# Fitting a helical minibinder to RsfS

RsfS is a bacterial ribosomal silencing factor, a protein that keeps the large and small ribosomal subunits apart. The site considered here spanned several of its strands, the neighboring loops and a helical stretch near the C-terminus.

Target sequence: MKNVKNTLNSKHMLSTISNLLSEHHAINITTIDVKQTTSFTDFMLICEGTSQRHIEALVDELIKSPLITVRNKSQNKCKDDLWMVVDCLDVVVHIMHKDARHHYQLEKLWEPI

Starting binder, 66 residues with two helices: SEEIEEKLDRILEALGRVLEVFIEEYLEALERDPEEAERMAELVEEIRREMAEIVAEKLRRMAEEQ

Backbone model:
């Protein structure tokens, strides 16, 4: 069962994911603590890829890393999607083209109105 | 109020994208790990409940505008 050490693990996982995405040139990495606003995850991480191929490469890096837990590594990926979601358990990662990120403004959705 | 309507629509779209992923994970778990499938079903239901709350808010706003 999870305890205080598991809470520290989710922050460590967030940092690990952020570093990996930065190393592979993800743009504008933003994290949102959603523990108080939703119950299905602890953090949302939002970043940009420069193209569909770059977005797919970022997803592949998350899936293949031995340091990151991804719930379903055989996820379907739509080649035409400019917005991919990766379930890393306590972190849900949104990898988006800049146009999709501008349109949906995910980082503002879980702010208080 | 149009800005609020657009925000609610975008929240539904974002939750819908997350829900698609969690449903796929639930279906995968059904074949391999019944205890994980039960846990995934709870997570899917949590997301569905959040989406239902947003739909209810949209309907309430539509009724007030009439």
């Amino acid at each position: 069962m999870k305890n205080v050490k598991n809470t520290l693990n989710s922050k460590h996982m967030l940092s690990t994911i952020s570093n990996l995405l930065s190393e592979h040139h993800a743009i504008n990495i933003t994290t949102i603590d959603v523990k108080q606003t939703t119950s299905f995850t602890d953090f949302m991480l939002i970043c940009e890829g420069t193209s569909q191929r770059h977005i797919e490469a970022l997803v592949d890096e998350l899936i293949k890393s031995p340091l990151i837990t991804v719930r379903n590594k055989s996820q379907n990926k739509c080649k035409d999607d400019l917005w991919m979601v990766v379930d890393c358990l306590d972190v849900v990662v949104h990898i988006m083209h800049k146009d999709a990120r501008h349109h949906y403004q995910l980082e503002k959705l879980w702010e208080p109105i | 109020s149009e800005e609020i309507e657009e925000k609610l629509d975008r929240i539904l779209e974002a939750l819908g994208r997350v829900l698609e992923v969690f449903i796929e994970e639930y279906l995968e778990a059904l074949e391999r790990d019944p205890e994980e499938a039960e846990r995934m079903a709870e997570l899917v239901e949590e997301i569905r409940r959040e989406m239902a709350e947003i739909v209810a808010e949209k309907l309430r706003r539509m009724a007030e505008e009439q």

All structures and outcomes here were computed, and none was measured. Each step made one or two swaps in the incumbent, the best binder up to that point.

## Contacts along both helices

Step 1 combined I11T and E36R. I11, in helix 1, had packed on target L109, while E36, in helix 2, formed a salt bridge with target R71. The variant's predicted binding fell far short of the starting design's. No reliable pose emerged. Threonine offers less hydrophobic surface, and the new arginine may have repelled R71.

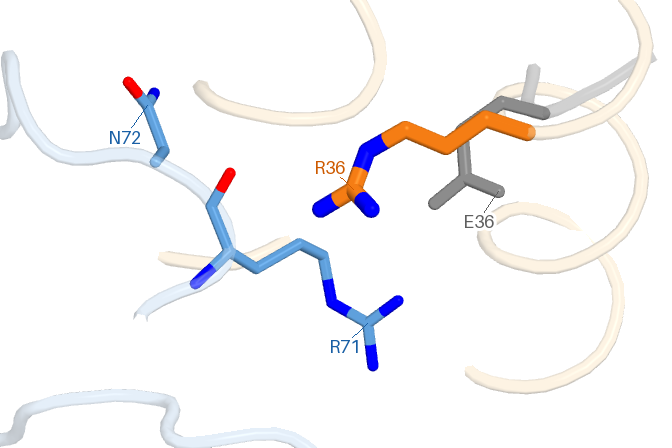
E36R near target R71 and N72, laid onto the earlier pose, with the old side chain gray, the new one orange and target residues blue. In every panel, a dashed line is a polar contact in that particular model; the text counts only contacts that most of the models share.

Step 2 paired R17K with M40W. R17 had rested on target W83 and hydrogen-bonded to its backbone, and M40 had touched target R71. These swaps were predicted to leave the binder much less able to bind. Its placement became uncertain, perhaps because lysine lacks arginine's flat guanidinium group or because tryptophan was too bulky.

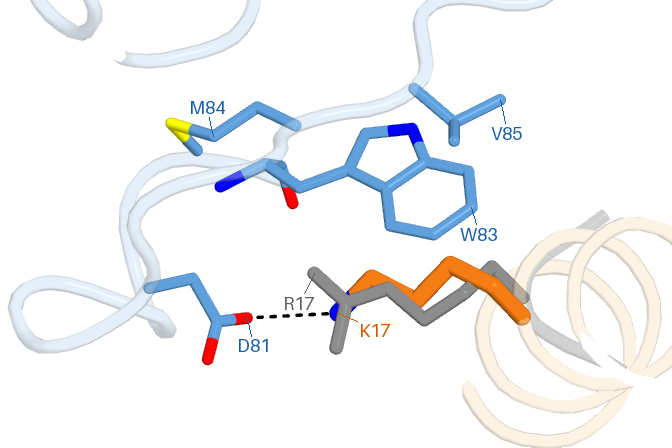
R17K with target D81, W83, M84 and V85.

Step 3 introduced I47A and R61E in helix 2. I47 had packed on target F40, whereas R61 had no stable contact. The computed effect on binding was strongly favorable, and this variant became the incumbent. A47 still met F40, E61 reached target I113, and binder R10 and E13 gained hydrogen bonds to the target's H103 backbone and Y104, respectively. The smaller residue may have let the helices settle differently, although neither swap was tested alone.

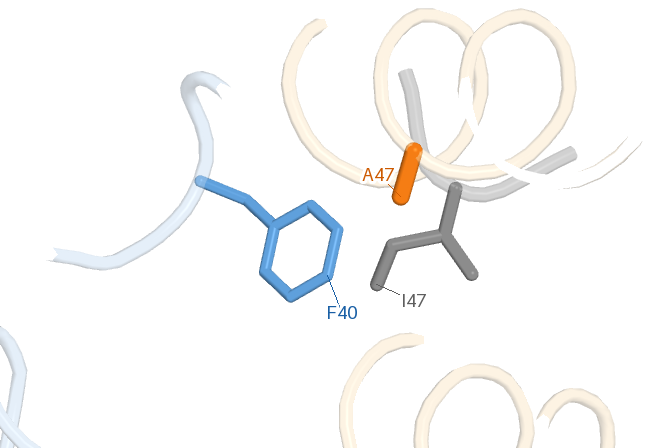
I47A beside target F40.

Step 4 made E25S and L43R. E25 had formed a salt bridge with target R71 but lay near the like charge of target D87, and L43 had packed on target F40. Recognition was expected to improve, and both swaps were kept. S25 hydrogen-bonded to D87, while R43 formed a salt bridge with it and still lay against F40. Together they apparently replaced a repulsion with complementary partners.

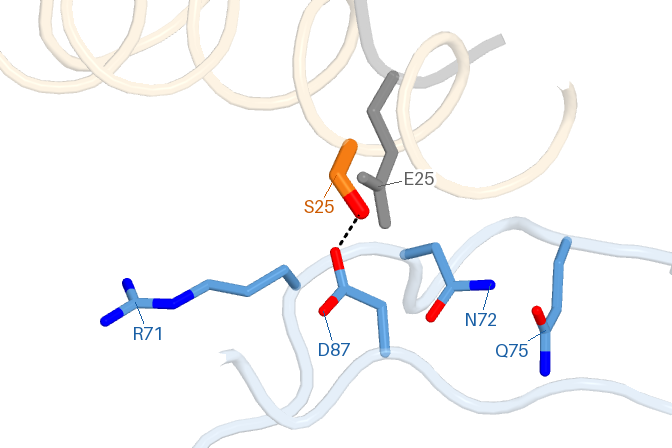
E25S among target R71, N72, Q75 and D87.

## Helix 1 against the strands

Step 5 tested V21N alone, at a position that had packed on target N72, V85 and D87. With this swap, modelled binding was sharply reduced, and the binder had no well-defined position. A polar amide probably paid a cost for shedding water where valine had fitted comfortably.

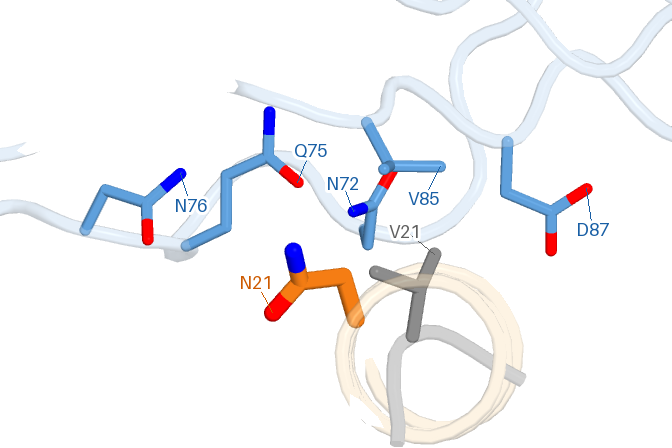
V21N laid onto the earlier pose, near target N72, V85 and D87.

Step 6 joined A14E to S25Y. A14 had grazed target W83, L106 and L109, while S25 had touched target R71 and hydrogen-bonded to D87. The variant greatly underperformed the incumbent in predicted binding and could not be placed with confidence. Both swaps enlarged small residues, and glutamate also brought charge toward a hydrophobic patch, so either could have been responsible.

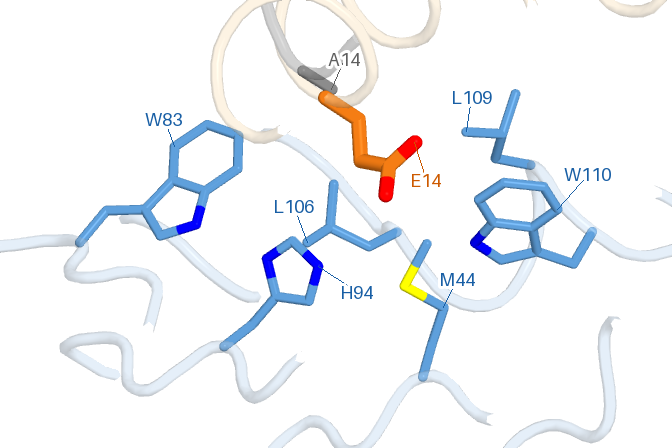
A14E with target W83, H94, L106, L109 and W110.

Step 7 combined S25N, at the hydrogen bond to target D87, with A47I, restoring the original side chain against target F40. The binder was judged likely to bind far less well. N25 hydrogen-bonded to target N72 instead of D87. I47 still touched F40, but the hydrogen bonds that binder R10 and E13 had gained in step 3 disappeared, supporting the idea that bulk at 47 shifted the binder.

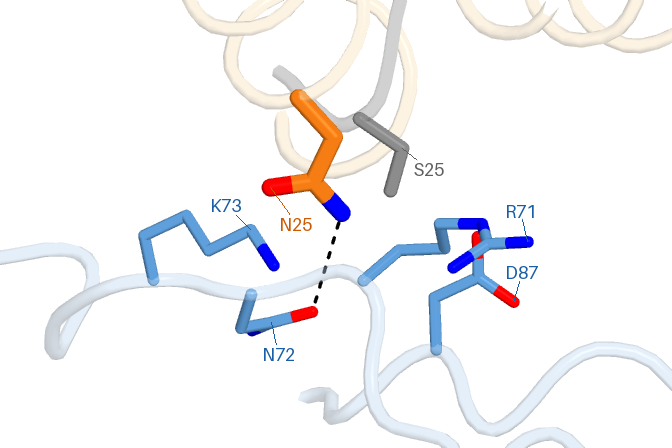
S25N with target R71, N72, K73 and D87.

Step 8 made the single swap F22W. F22 had nestled among target F40, D87 and V92. The predicted effect on binding was severely detrimental, with no dependable pose. The larger indole ring probably did not fit the space.

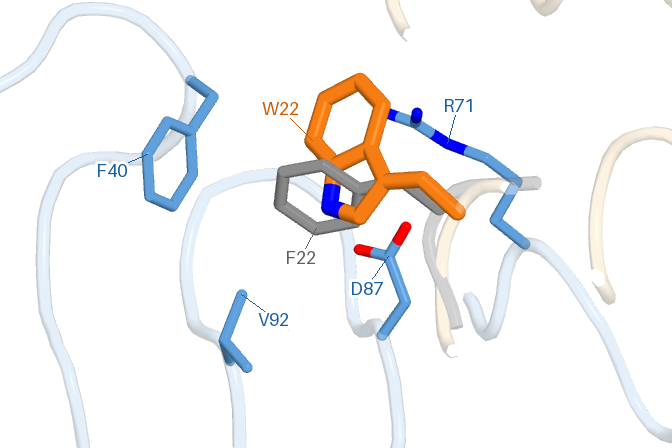
F22W among target F40, R71, D87 and V92.

## The F40 loop and the C-terminal patch

Step 9 paired E24R with E50N. E24 had only brushed target N72 and Q75, whereas E50 had packed along target T38, S39 and F40 and hydrogen-bonded to S39. Recognition was forecast to deteriorate, and the incumbent stayed. R24 found no lasting partner, and N50 kept the hydrogen bonds. Binder R43 no longer packed on F40, but the contacts offered no clear cause.

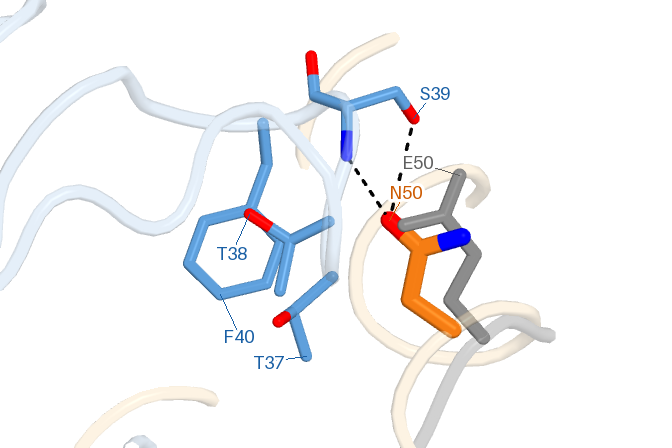
E50N beside target T37, T38, S39 and F40.

Step 10 tried E13H, where glutamate had packed on and hydrogen-bonded to target Y104. Modelled binding was maintained, and the swap was not adopted. Histidine preserved both interactions and also touched target W83, although binder R17 lost a salt bridge to target D81. A negative charge therefore seemed unnecessary at 13.

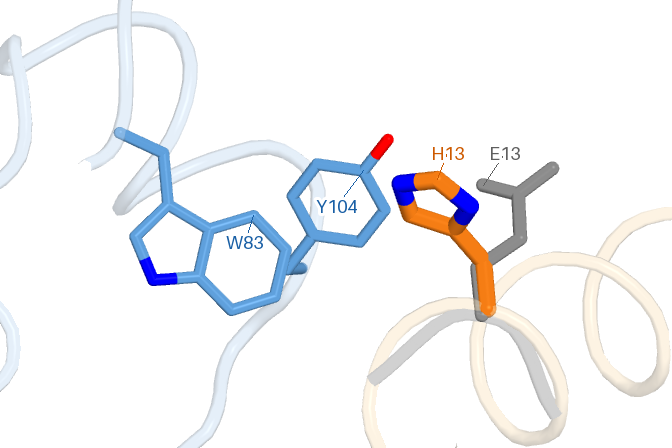
H13 from the E13H swap, with target W83 and Y104.

Step 11 combined L15A and K58I. L15 had packed on target L109 and W110, and K58 had skimmed target K108 and L109. Predicted binding fell below the incumbent's. Neither new residue held a steady contact, and the loss of leucine's hydrophobic packing was the likelier cause.

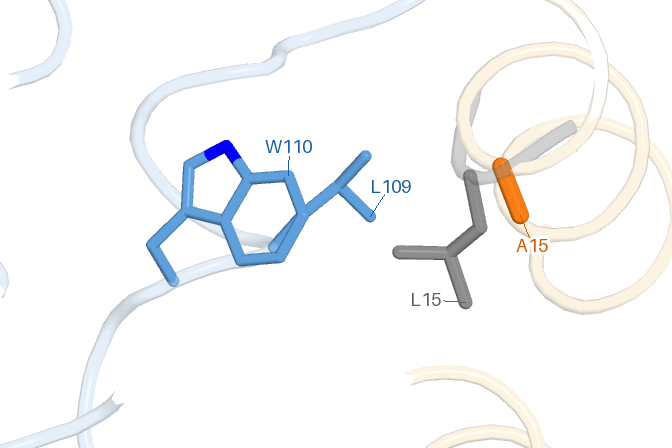
L15A near target L109 and W110.

Step 12 introduced E50F and I54Y. E50 had hydrogen-bonded to target S39, and I54 had leaned on target W110. The pair was expected to leave the binder much less able to bind. F50 packed on target T37, T38, F40 and W110 but could not supply the hydrogen bonds, while Y54 left W110 and merely grazed target L109. Added aromatic surface apparently did not make up for those losses.

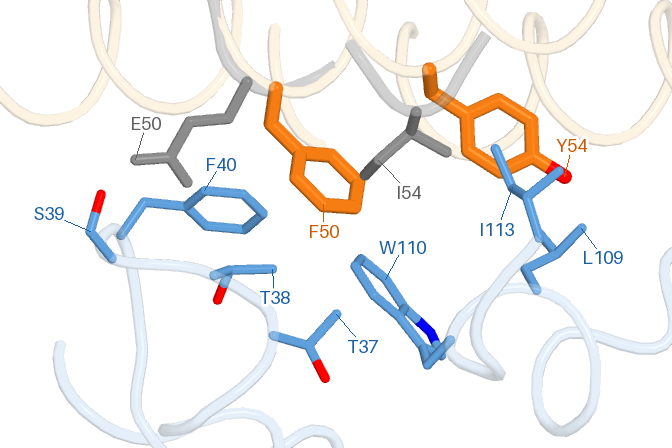
E50F and I54Y with target T37 to F40, L109, W110 and I113.

Step 13 made I11L and E61M, at positions then in faint contact with target L109 and I113, respectively. The computed effect on binding was detrimental. Both new residues packed more fully on those partners, so the contacts did not explain the decline.

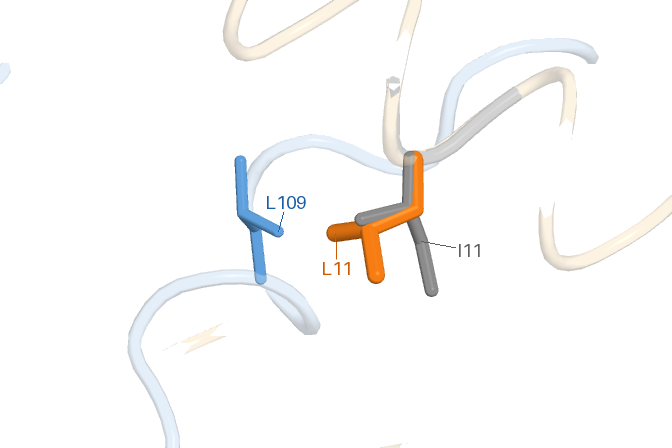
I11L beside target L109.

## The aromatic pocket and its surrounding loops

Step 14 paired E13D with F22Y. E13 had hydrogen-bonded to target Y104, and F22 had filled the space among target F40, D87 and V92. Recognition was predicted to deteriorate greatly. The shorter D13 lost its hydrogen bond. Y22 gained one to the F40 backbone, but the salt bridges from binder E36 to target R71 and binder R43 to D87 vanished. The added hydroxyl may have disturbed that neighborhood.

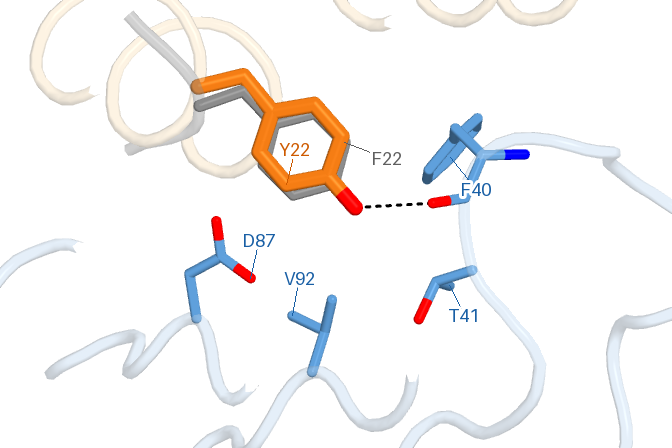
F22Y with target F40, T41, D87 and V92.

Step 15 tested E46R alone, where glutamate had made only glancing contact with target S39. With this swap, predicted binding was enhanced, and the variant became the incumbent. R46 hydrogen-bonded to S39, plausibly because its longer side chain could reach the loop.

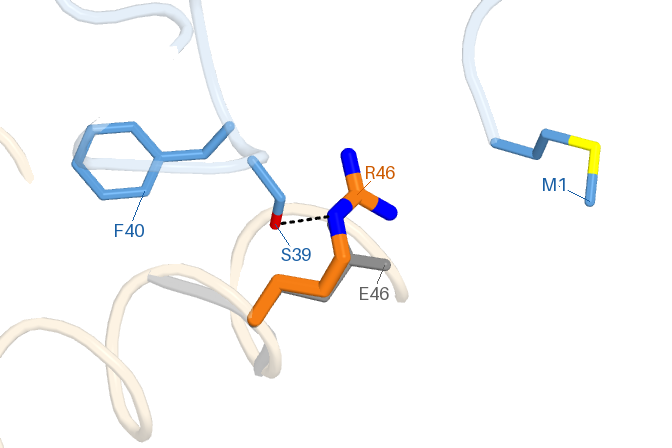
E46R near target M1, S39 and F40.

Step 16 combined F22H and R46N, altering the ring against target F40, D87 and V92 and the hydrogen bond to target S39. Computed binding lagged far behind the incumbent's, and no convincing pose was found. Asparagine may have been too short, and histidine too polar for a pocket that seemed sensitive to both size and polarity.

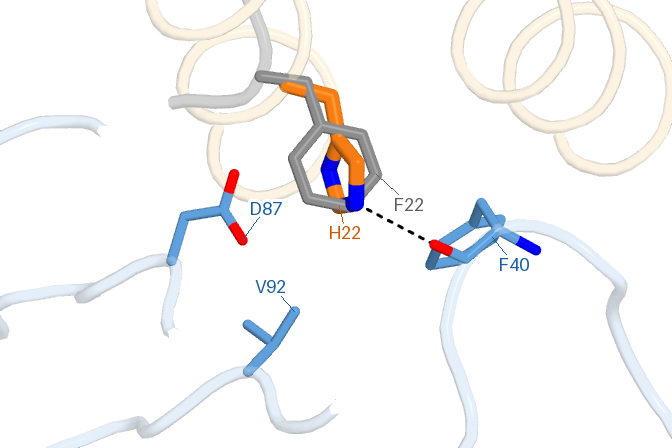
F22H among target F40, D87 and V92.

Step 17 made E28Y. E28 had touched target K73 and hydrogen-bonded to the loop at K73 and S74. The binder was predicted to be about as able to bind as before, so E28 stayed. Tyrosine packed on both residues without hydrogen bonds, suggesting that packing could stand in for polar contacts here.

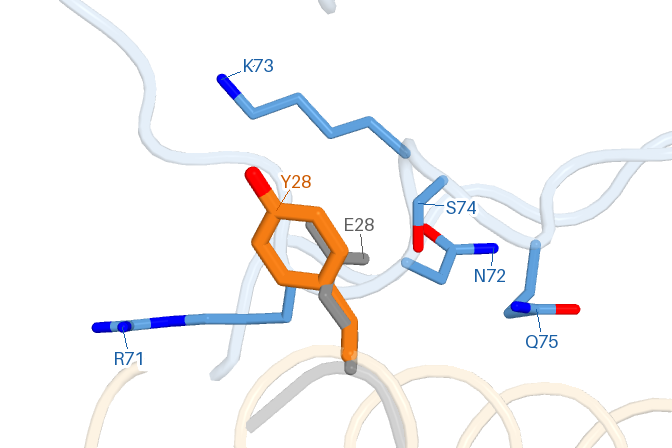
E28Y along target R71 to Q75.

Step 18 joined E24Q to A47L. E24 had rested on target Q75, and A47 on target F40. The modelled effect on binding was unfavorable. Q24 touched target N72 and hydrogen-bonded to the S74 backbone. L47 still met F40, but binder R10 lost its hold on target H103, as in step 7, again implicating bulk at 47.

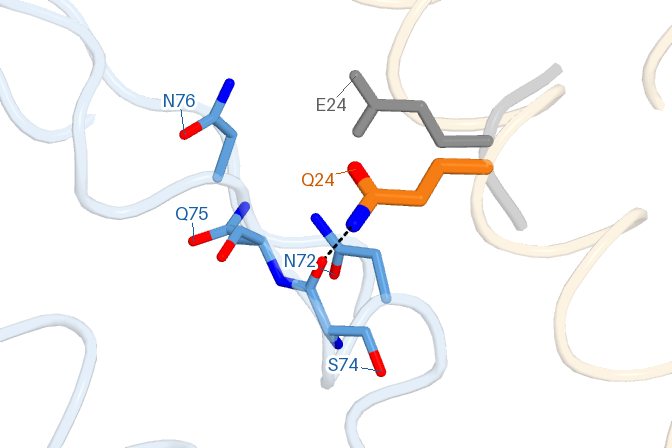
E24Q with target N72, S74, Q75 and N76.

## What the RsfS surface favors

The best design came from step 15 and carried E25S, L43R, E46R, I47A and R61E. Its interface was modelled with confidence, and its predicted binding far exceeded that of the start.

Final binder: SEEIEEKLDRILEALGRVLEVFIESYLEALERDPEEAERMAERVERARREMAEIVAEKLREMAEEQ

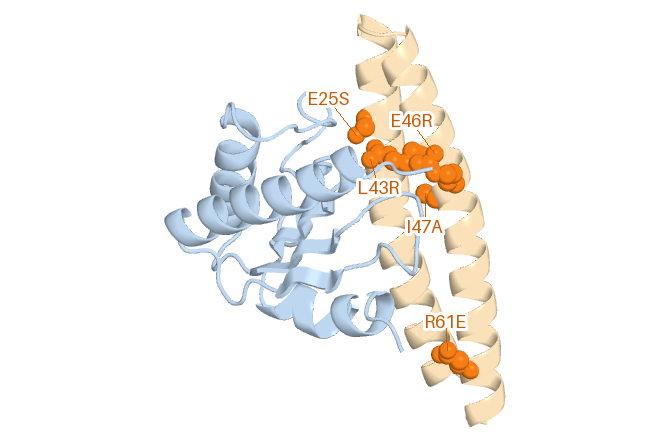
The final complex, with the target pale blue, the binder pale orange and side chains that differ from the start as orange spheres.

The predictions favored a closely fitted hydrophobic center, with binder V21 against target V85 and binder F22 between target F40 and V92. Single swaps made the case most clearly at these positions. Paired swaps suggested keeping a small alanine at 47 and aliphatic residues at 15 and 54 against target W110.

Around that center, the predictions favored complementary polar groups: binder S25 and R43 for target D87, E36 for target R71, and R46 and E50 for target S39. Binder R10 and R17 reached the target backbone at H103 and W83. Position 13 accepted glutamate or histidine against target Y104, and position 28 accepted glutamate or tyrosine.

The changes to avoid, by these predictions, were a polar amide at 21, a larger or more polar ring at 22 and, less certainly, added bulk at 14, 25 or 47 or a like charge facing target R71 or D87.